The binder covered a patch on chorismate mutase from a Spirochaetales bacterium, made up of a helical face, the partly acidic stretch that followed it, and neighbouring loops.

Target sequence: MESRVVAIRGAIQIAEDSCTAIGEATGRLFHAICMANTLLEEEMISIMFSLTPDLKSMNPATALRRNYPSIMVPLFCTQEAVIEGMLPRTIRVIIHCYSTREEIKHIYLDGAATLRRDLENNYS

Starting binder, an 89-residue miniprotein: GYKEELREKLKRLYELIEKNSDFSELVKKVRKEIEDNDVIRKILIHFKYFNGDKEKAMELVEKALEIVDEEDEEEIDEKIKEKFESYFN

Predicted starting complex, target first:
Amino acid sequence: MESRVVAIRGAIQIAEDSCTAIGEATGRLFHAICMANTLLEEEMISIMFSLTPDLKSMNPATALRRNYPSIMVPLFCTQEAVIEGMLPRTIRVIIHCYSTREEIKHIYLDGAATLRRDLENNYS
Amino acid sequence: GYKEELREKLKRLYELIEKNSDFSELVKKVRKEIEDNDVIRKILIHFKYFNGDKEKAMELVEKALEIVDEEDEEEIDEKIKEKFESYFN
């Protein structure tokens, strides 16, 4: 089976702008993506986060490195554009990785579940 | 069959976890010595989440072995999935 490059998307909405909330949510989101896709770190190419502008207390990339101190995957974080109607207090992530799987599972947690355009009641 | 193959992979994983203190080296050995398997991958993912806590990782292997011994072949993967997910609720 040939390995191919895929992109796995995820998002989580949190209740407040605090280091604790961002840290816990980042860990939950990353772990959920890894479990759902049985994704090992060595298969990852890059991990790119974004924050909505109302989240300022902590960089999710820093939070992830605290949770996984030996992670070697390149990490990056950017701020979401301010767009009318955007979902607030949201951390998004894209993980580029090698995969031999036919199906990739994108993970949307808590309030971010509304961002999964093509799915109904599919993931909690 | 599948049950016996999974049991042997889990026993080997248990030994590798015991012998290795470095997670990076553990993963290299697992990839070399154990045929790729979703249950094995999930244990490694949890092990990393626990910051390399050997006791917790070996406990996960032991629980998976119990399920392999107790459940029918067609139910094993789902039962293991349910068991592992309970660690985060």

Binder helix 3 lay across target His31, Cys34, Met35, Thr38 and Leu40, with salt bridges around this core. All structures were modelled, and every statement about binding was a prediction drawn from them rather than a measurement. Each step changed the binder and was compared with the incumbent, the best design up to that point.

Step 1 changed Tyr87 to Phe and left predicted binding about the same, so it was not kept. Neither ring made lasting contact with the target from this binder loop.

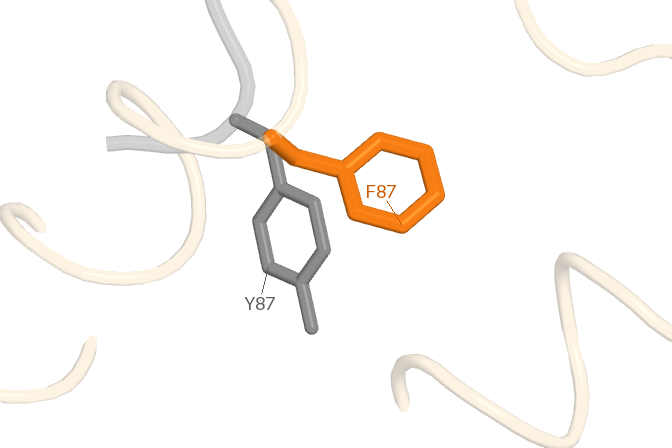
Tyr87 to Phe, with no target residue near enough to draw; close-ups show old side chains in gray, new ones in orange and target residues in blue. Here and below, any dashes link polar atoms that lie close in one sampled model; the description keeps to bonds found in a majority of the models.

Step 2, Asp38 to Glu, also came out level in the prediction and was dropped. Both acids rested against target Thr38 and formed a salt bridge with target Arg101, so the extra length seemed immaterial.

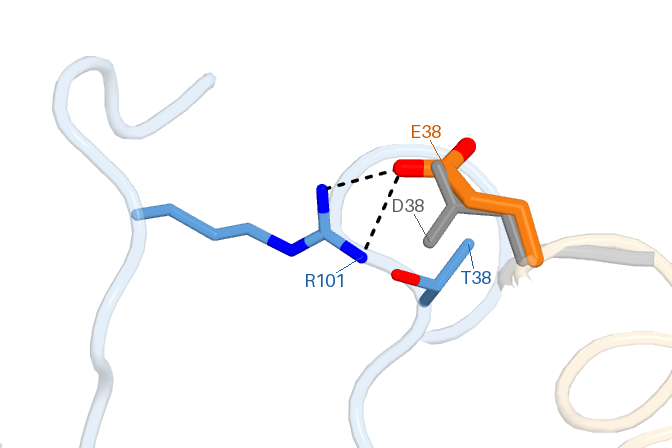
Asp38 to Glu, with target Thr38 and Arg101.

Step 3 combined Ser24 to Arg with Lys48 to Ala, and the design, predicted to bind better, became the incumbent. From helix 2, Arg24 reached where serine had not, taking over Lys48's salt bridge to target Glu41 and hydrogen-bonding to the backbone of target Ser70. Ala48 still touched target Tyr68. The added loop contact may have helped, but neither change was tested alone.

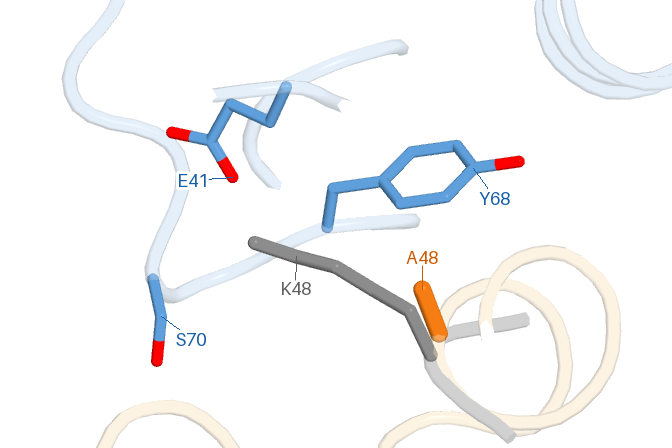
Lys48 to Ala, with target Glu41, Tyr68 and Ser70.

In step 4, Arg24 to Lys with Lys42 to Ser came out behind in the prediction and was discarded. Lys24 still paired with target Glu41 but lacked the backbone hydrogen bond to target Ser70. The short Ser42 touched target Met35 but no longer Thr38. Either loss could have mattered.

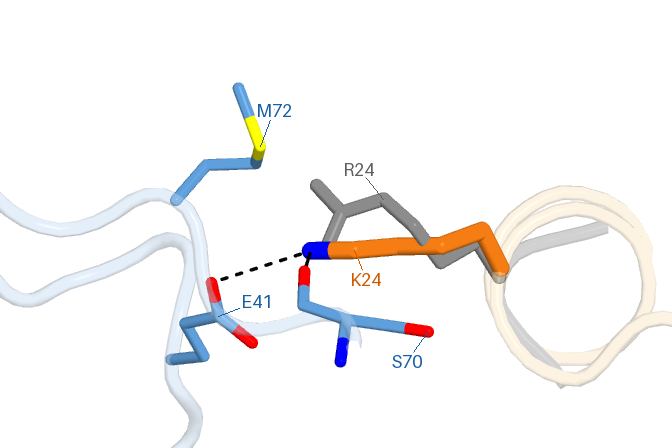
Arg24 to Lys, with target Glu41, Ser70 and Met72.

Step 5, Arg41 to Phe, was predicted to bind far worse and was rejected. This helix 3 arginine had lain against target Thr38 and Leu40, hydrogen-bonded to the Thr38 backbone and formed a salt bridge with target Glu43. Phenylalanine could supply neither polar interaction, and the variant could not be placed reliably.

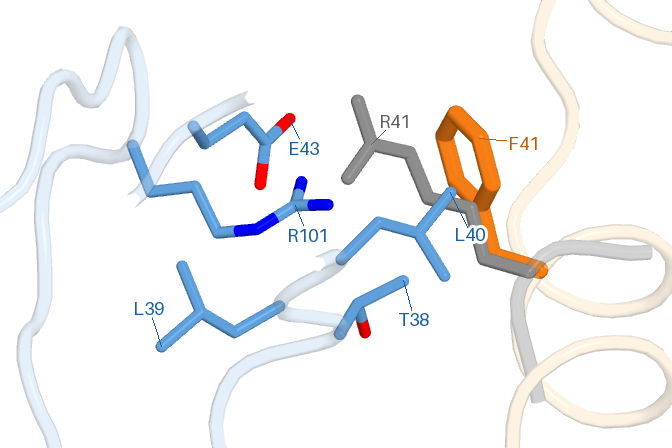
Arg41 to Phe, with target Thr38, Leu40 and Glu43.

Step 6, Asn51 to Ser, made no appreciable difference to the prediction and was not kept. The asparagine, in a binder loop, had leaned on target Pro69, whereas serine only grazed target Asn67 and Pro69, suggesting that this contact contributed little.

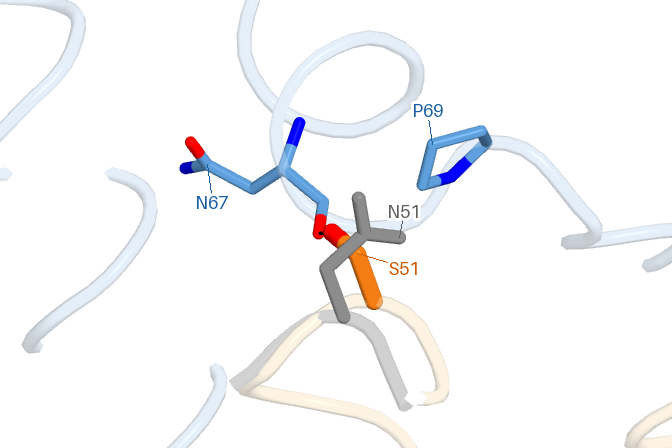
Asn51 to Ser, with target Asn67 and Pro69.

Step 7 paired Arg41 to Tyr with Lys81 to Glu and fell far behind in the prediction, leaving the incumbent in place. Tyr41 still covered target Thr38 and Leu40 but lost the hydrogen bond and salt bridge. Glu81 removed a like-charge approach to target Lys105 without forming a contact. Given step 5, the missing arginine was the likelier cause.

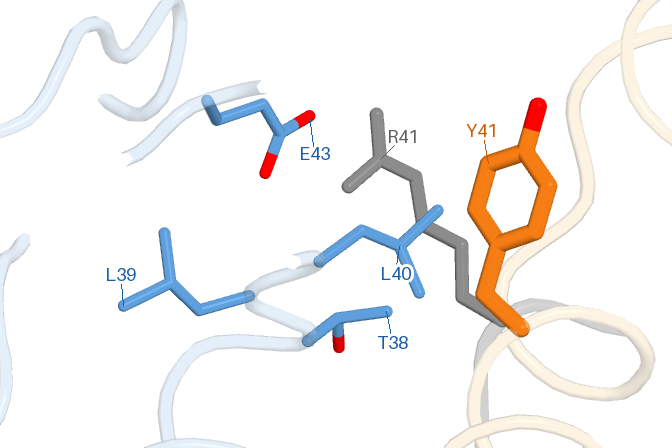
Arg41 to Tyr, with target Thr38, Leu40 and Glu43.

With Arg41 to Glu in step 8, predicted binding was again far worse, and the change was dropped. No trustworthy pose emerged. An acid might have suited nearby target Arg101, but it presumably repelled target Glu43 and could not donate a hydrogen bond to the backbone.

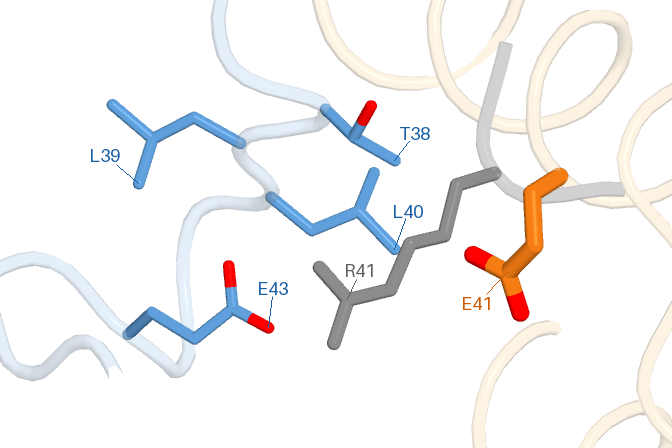
Arg41 to Glu, with target Thr38, Leu40 and Glu43.

Step 9, His46 to Ala, came out ahead in the prediction and was carried forward. The histidine had touched target His31 and Met35 and hydrogen-bonded to the former; alanine merely brushed Met35. Elsewhere, binder Arg24 gained contact with target Met72. Removing bulk may have let helix 3 settle better, though the contacts did not establish this.

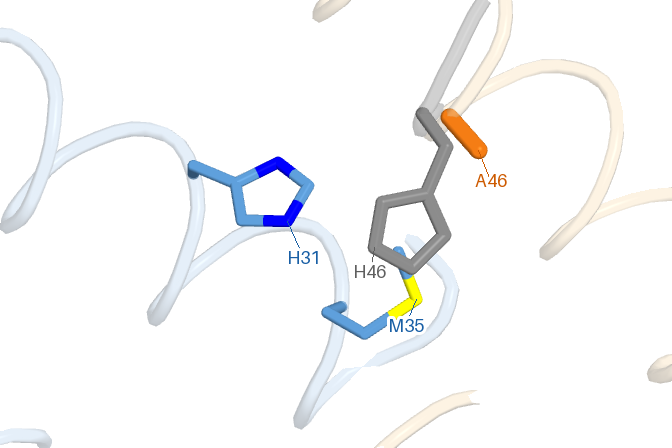
His46 to Ala, with target His31 and Met35.

Step 10 changed Ile45 to Phe and Tyr49 to Phe, giving a design that was predicted to bind far worse and was discarded. Phe45 kept target Cys34 and Met35 but exchanged Thr38 and Leu40 for His31, while Phe49 added target Tyr68 to its His31 contact. Binder Arg24 and Arg31 both lost packing. The ring at 45 may have been too bulky, but its effect was not isolated.

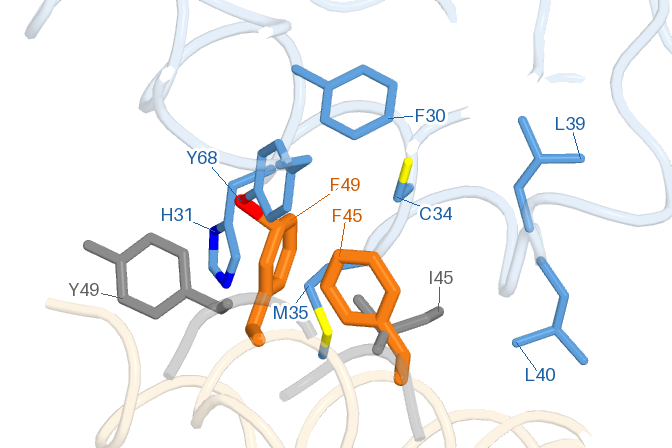
Ile45 to Phe and Tyr49 to Phe, with target His31, Cys34, Met35, Leu40 and Tyr68.

In step 11, Asp38 to Tyr with Leu44 to Glu came out far behind in the prediction and was rejected. The modelled placement was too uncertain to interpret. The changes removed the acid paired with target Arg101 and put a charge where leucine had met target Leu40, both plausible costs.

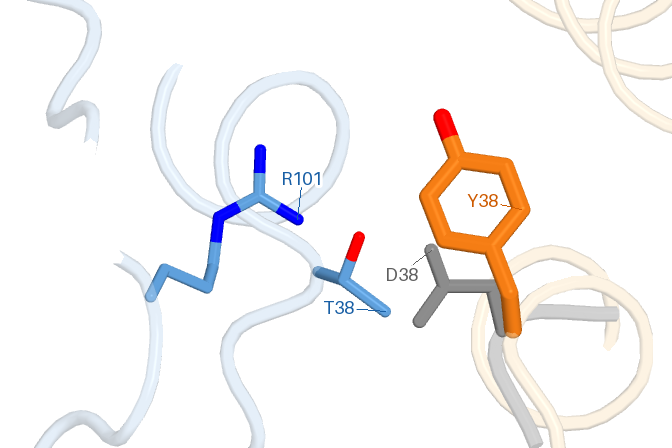
Asp38 to Tyr, with target Thr38 and Arg101.

Step 12 tried Asn51 to Ser on the newer incumbent; the prediction again held level, and asparagine stayed. Serine gave up target Pro69 and only skimmed target Asn67, at no apparent cost.

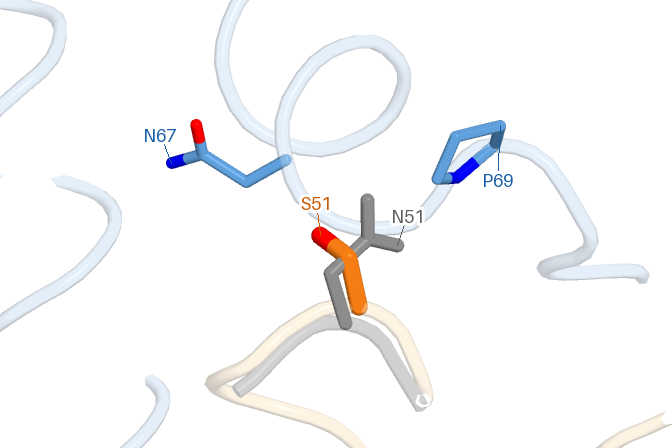
Asn51 to Ser, with target Asn67 and Pro69.

Step 13, Tyr49 to Pro, was predicted to bind better and became the incumbent. Tyrosine had rested on target His31, whereas proline met target Tyr68. Binder Asn51 gained a hydrogen bond to target Ser70, and binder Phe84 a backbone hydrogen bond with target His31, although Arg24 lost its salt bridge and hydrogen bond. The compact proline may have made room for helix 5 to approach the target.

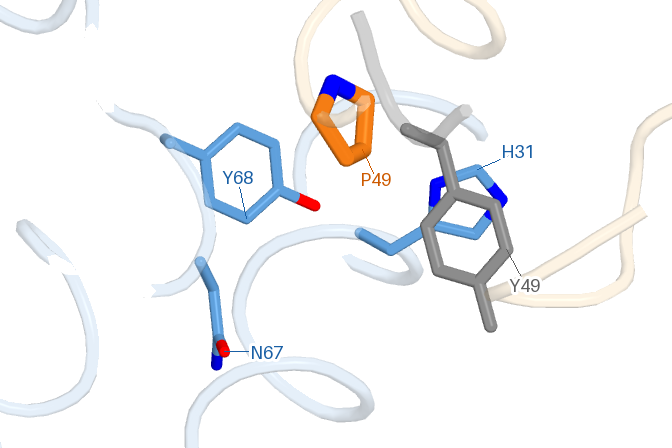
Tyr49 to Pro, with target His31, Asn67 and Tyr68.

Step 14, Phe23 to Tyr with Arg24 to Met, left predicted binding essentially unchanged and was not adopted. Both aromatics touched target Ser70, and Met24 kept that contact while losing target Met72. Arg24 had no salt bridge in this incumbent, which may explain why its charge seemed dispensable.

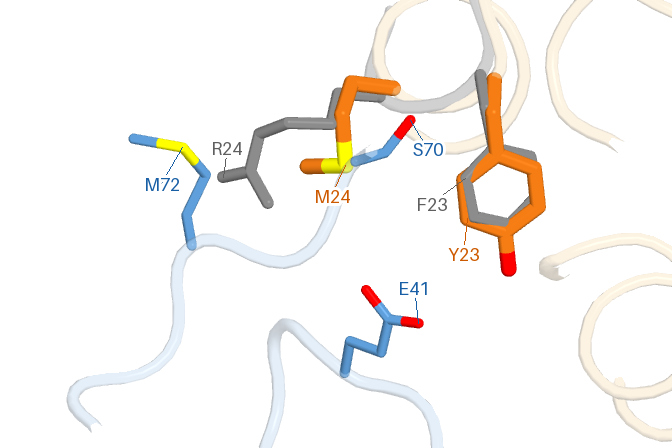
Arg24 to Met and Phe23 to Tyr, with target Glu41, Ser70 and Met72.

Step 15 combined Arg24 to Met with Asp38 to Pro and was predicted to bind far worse, so the incumbent stood. The binder adopted a different pose, with Met24 against target Cys34 and Tyr68, and Pro38 out of contact. Since Met24 had been tolerated in step 14, suspicion fell on proline, which removed the salt bridge to target Arg101 and may have distorted helix 3.

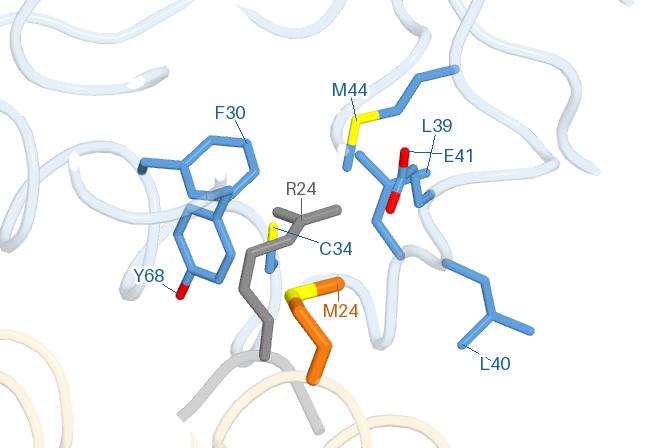
Arg24 to Met, with the old binder laid onto the new pose near target Cys34 and Tyr68.

In step 16, Ile45 to Val came out far behind in the prediction and was dropped. Valine still touched target Cys34 and Met35 but fell short of Thr38, and binder Arg24 regaining its salt bridge did not compensate. So large a penalty for one carbon suggested a closely fitted site.

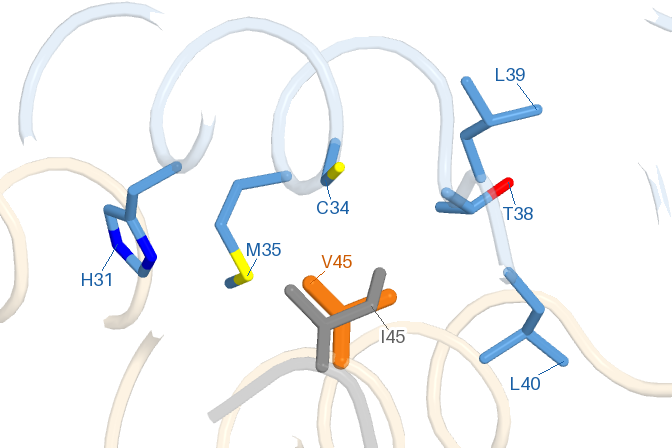
Ile45 to Val, with target Cys34, Met35 and Thr38.

Step 17, Phe47 to Ala with Tyr87 to Phe, came out ahead in the prediction and was kept. Position 47 had no steady target contact before or after. Tyr87 had by now spread over target Gly27, Arg28, His31, Asn67 and Tyr68, hydrogen-bonding to Asn67, yet Phe87 only grazed His31. Binder Arg24 recovered its links to target Glu41 and the Ser70 backbone, but the changed residues' own contacts did not explain the gain.

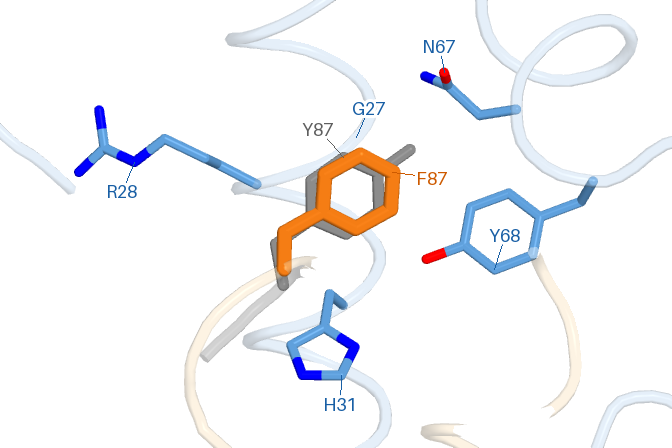
Tyr87 to Phe, with target Gly27, Arg28, His31, Asn67 and Tyr68.

Step 18 changed Lys42 to Leu and Phe88 to Leu; the design was predicted to bind better and replaced the incumbent. Leu42 covered target Met35 and Thr38 as lysine had, while position 88 stayed off the target. Binder Arg31 lost its salt bridge to target Glu43. An uncharged, nonpolar side chain probably suited the methionine better, though the two changes were not separated.

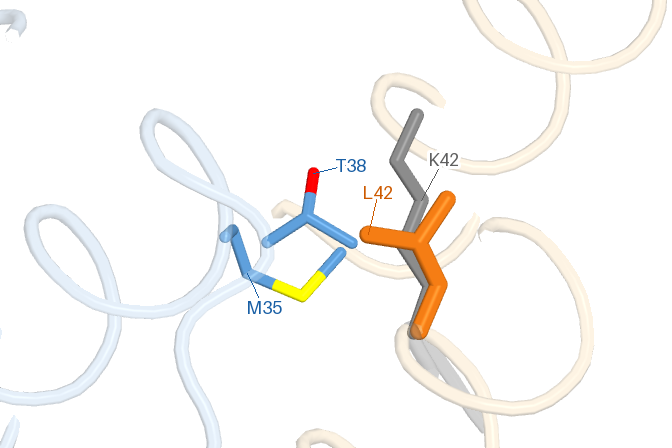
Lys42 to Leu, with target Met35 and Thr38.

Step 19, Pro49 to Tyr with Phe87 to Tyr, fell far behind in the prediction and was rejected. In the incumbent's model, Phe87 lay across target Gly27, Arg28, His31, Asn67 and Tyr68, but Tyr87 made no lasting contact. Tyr49 moved from proline's place on target Tyr68 back to His31, and binder Asn51 lost its hold on target Pro69 and Ser70. The rings at 49 and 87 may have competed for the same space.

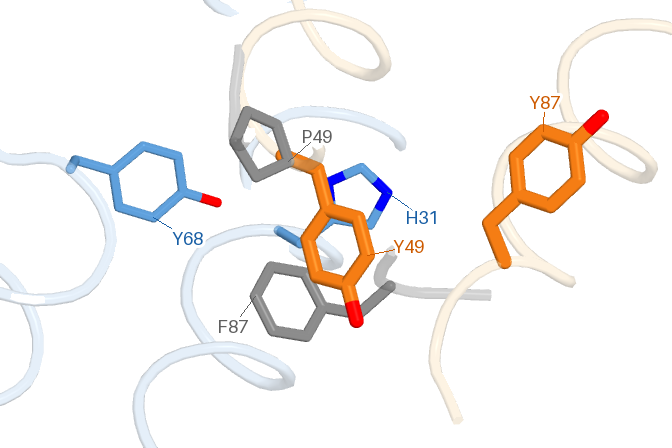
Phe87 to Tyr and Pro49 to Tyr, with the old binder laid onto the new pose near target His31 and Tyr68.

The best design overall came from step 18 and carried Arg24, Leu42, Ala46, Ala47, Ala48, Pro49, Phe87 and Leu88. It was predicted to bind far better than the start, with a confidently modelled interface.

Final sequence: GYKEELREKLKRLYELIEKNSDFRELVKKVRKEIEDNDVIRLILIAAAPFNGDKEKAMELVEKALEIVDEEDEEEIDEKIKEKFESFLN

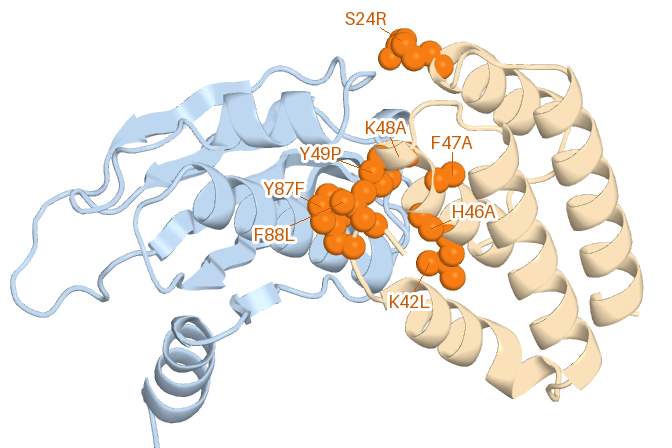
The final complex, with the target in pale blue, the binder in pale orange and side chains that differ from the start as orange spheres.

The predictions favored a binder anchored by helix 3, with Arg41 engaging target Glu43 and the Thr38 backbone, and Ile45 fitted against target Cys34, Met35 and Thr38. Around these, they favored an acid at binder position 38 for target Arg101, and leucines at 42 and 44 for target Met35 and Leu40, although the evidence came largely from paired changes. Small residues at binder positions 46, 48 and 49 were preferred, apparently leaving target His31 open to helix 5 and binder Phe87. Binder Arg24 linked target Glu41 and Ser70, but was not always needed.

The changes to avoid were aromatic or acidic residues at binder position 41, valine and probably phenylalanine at 45, and a return to tyrosine at 49. With less certainty, the predictions also disfavored proline or tyrosine at 38 and an acid at 44.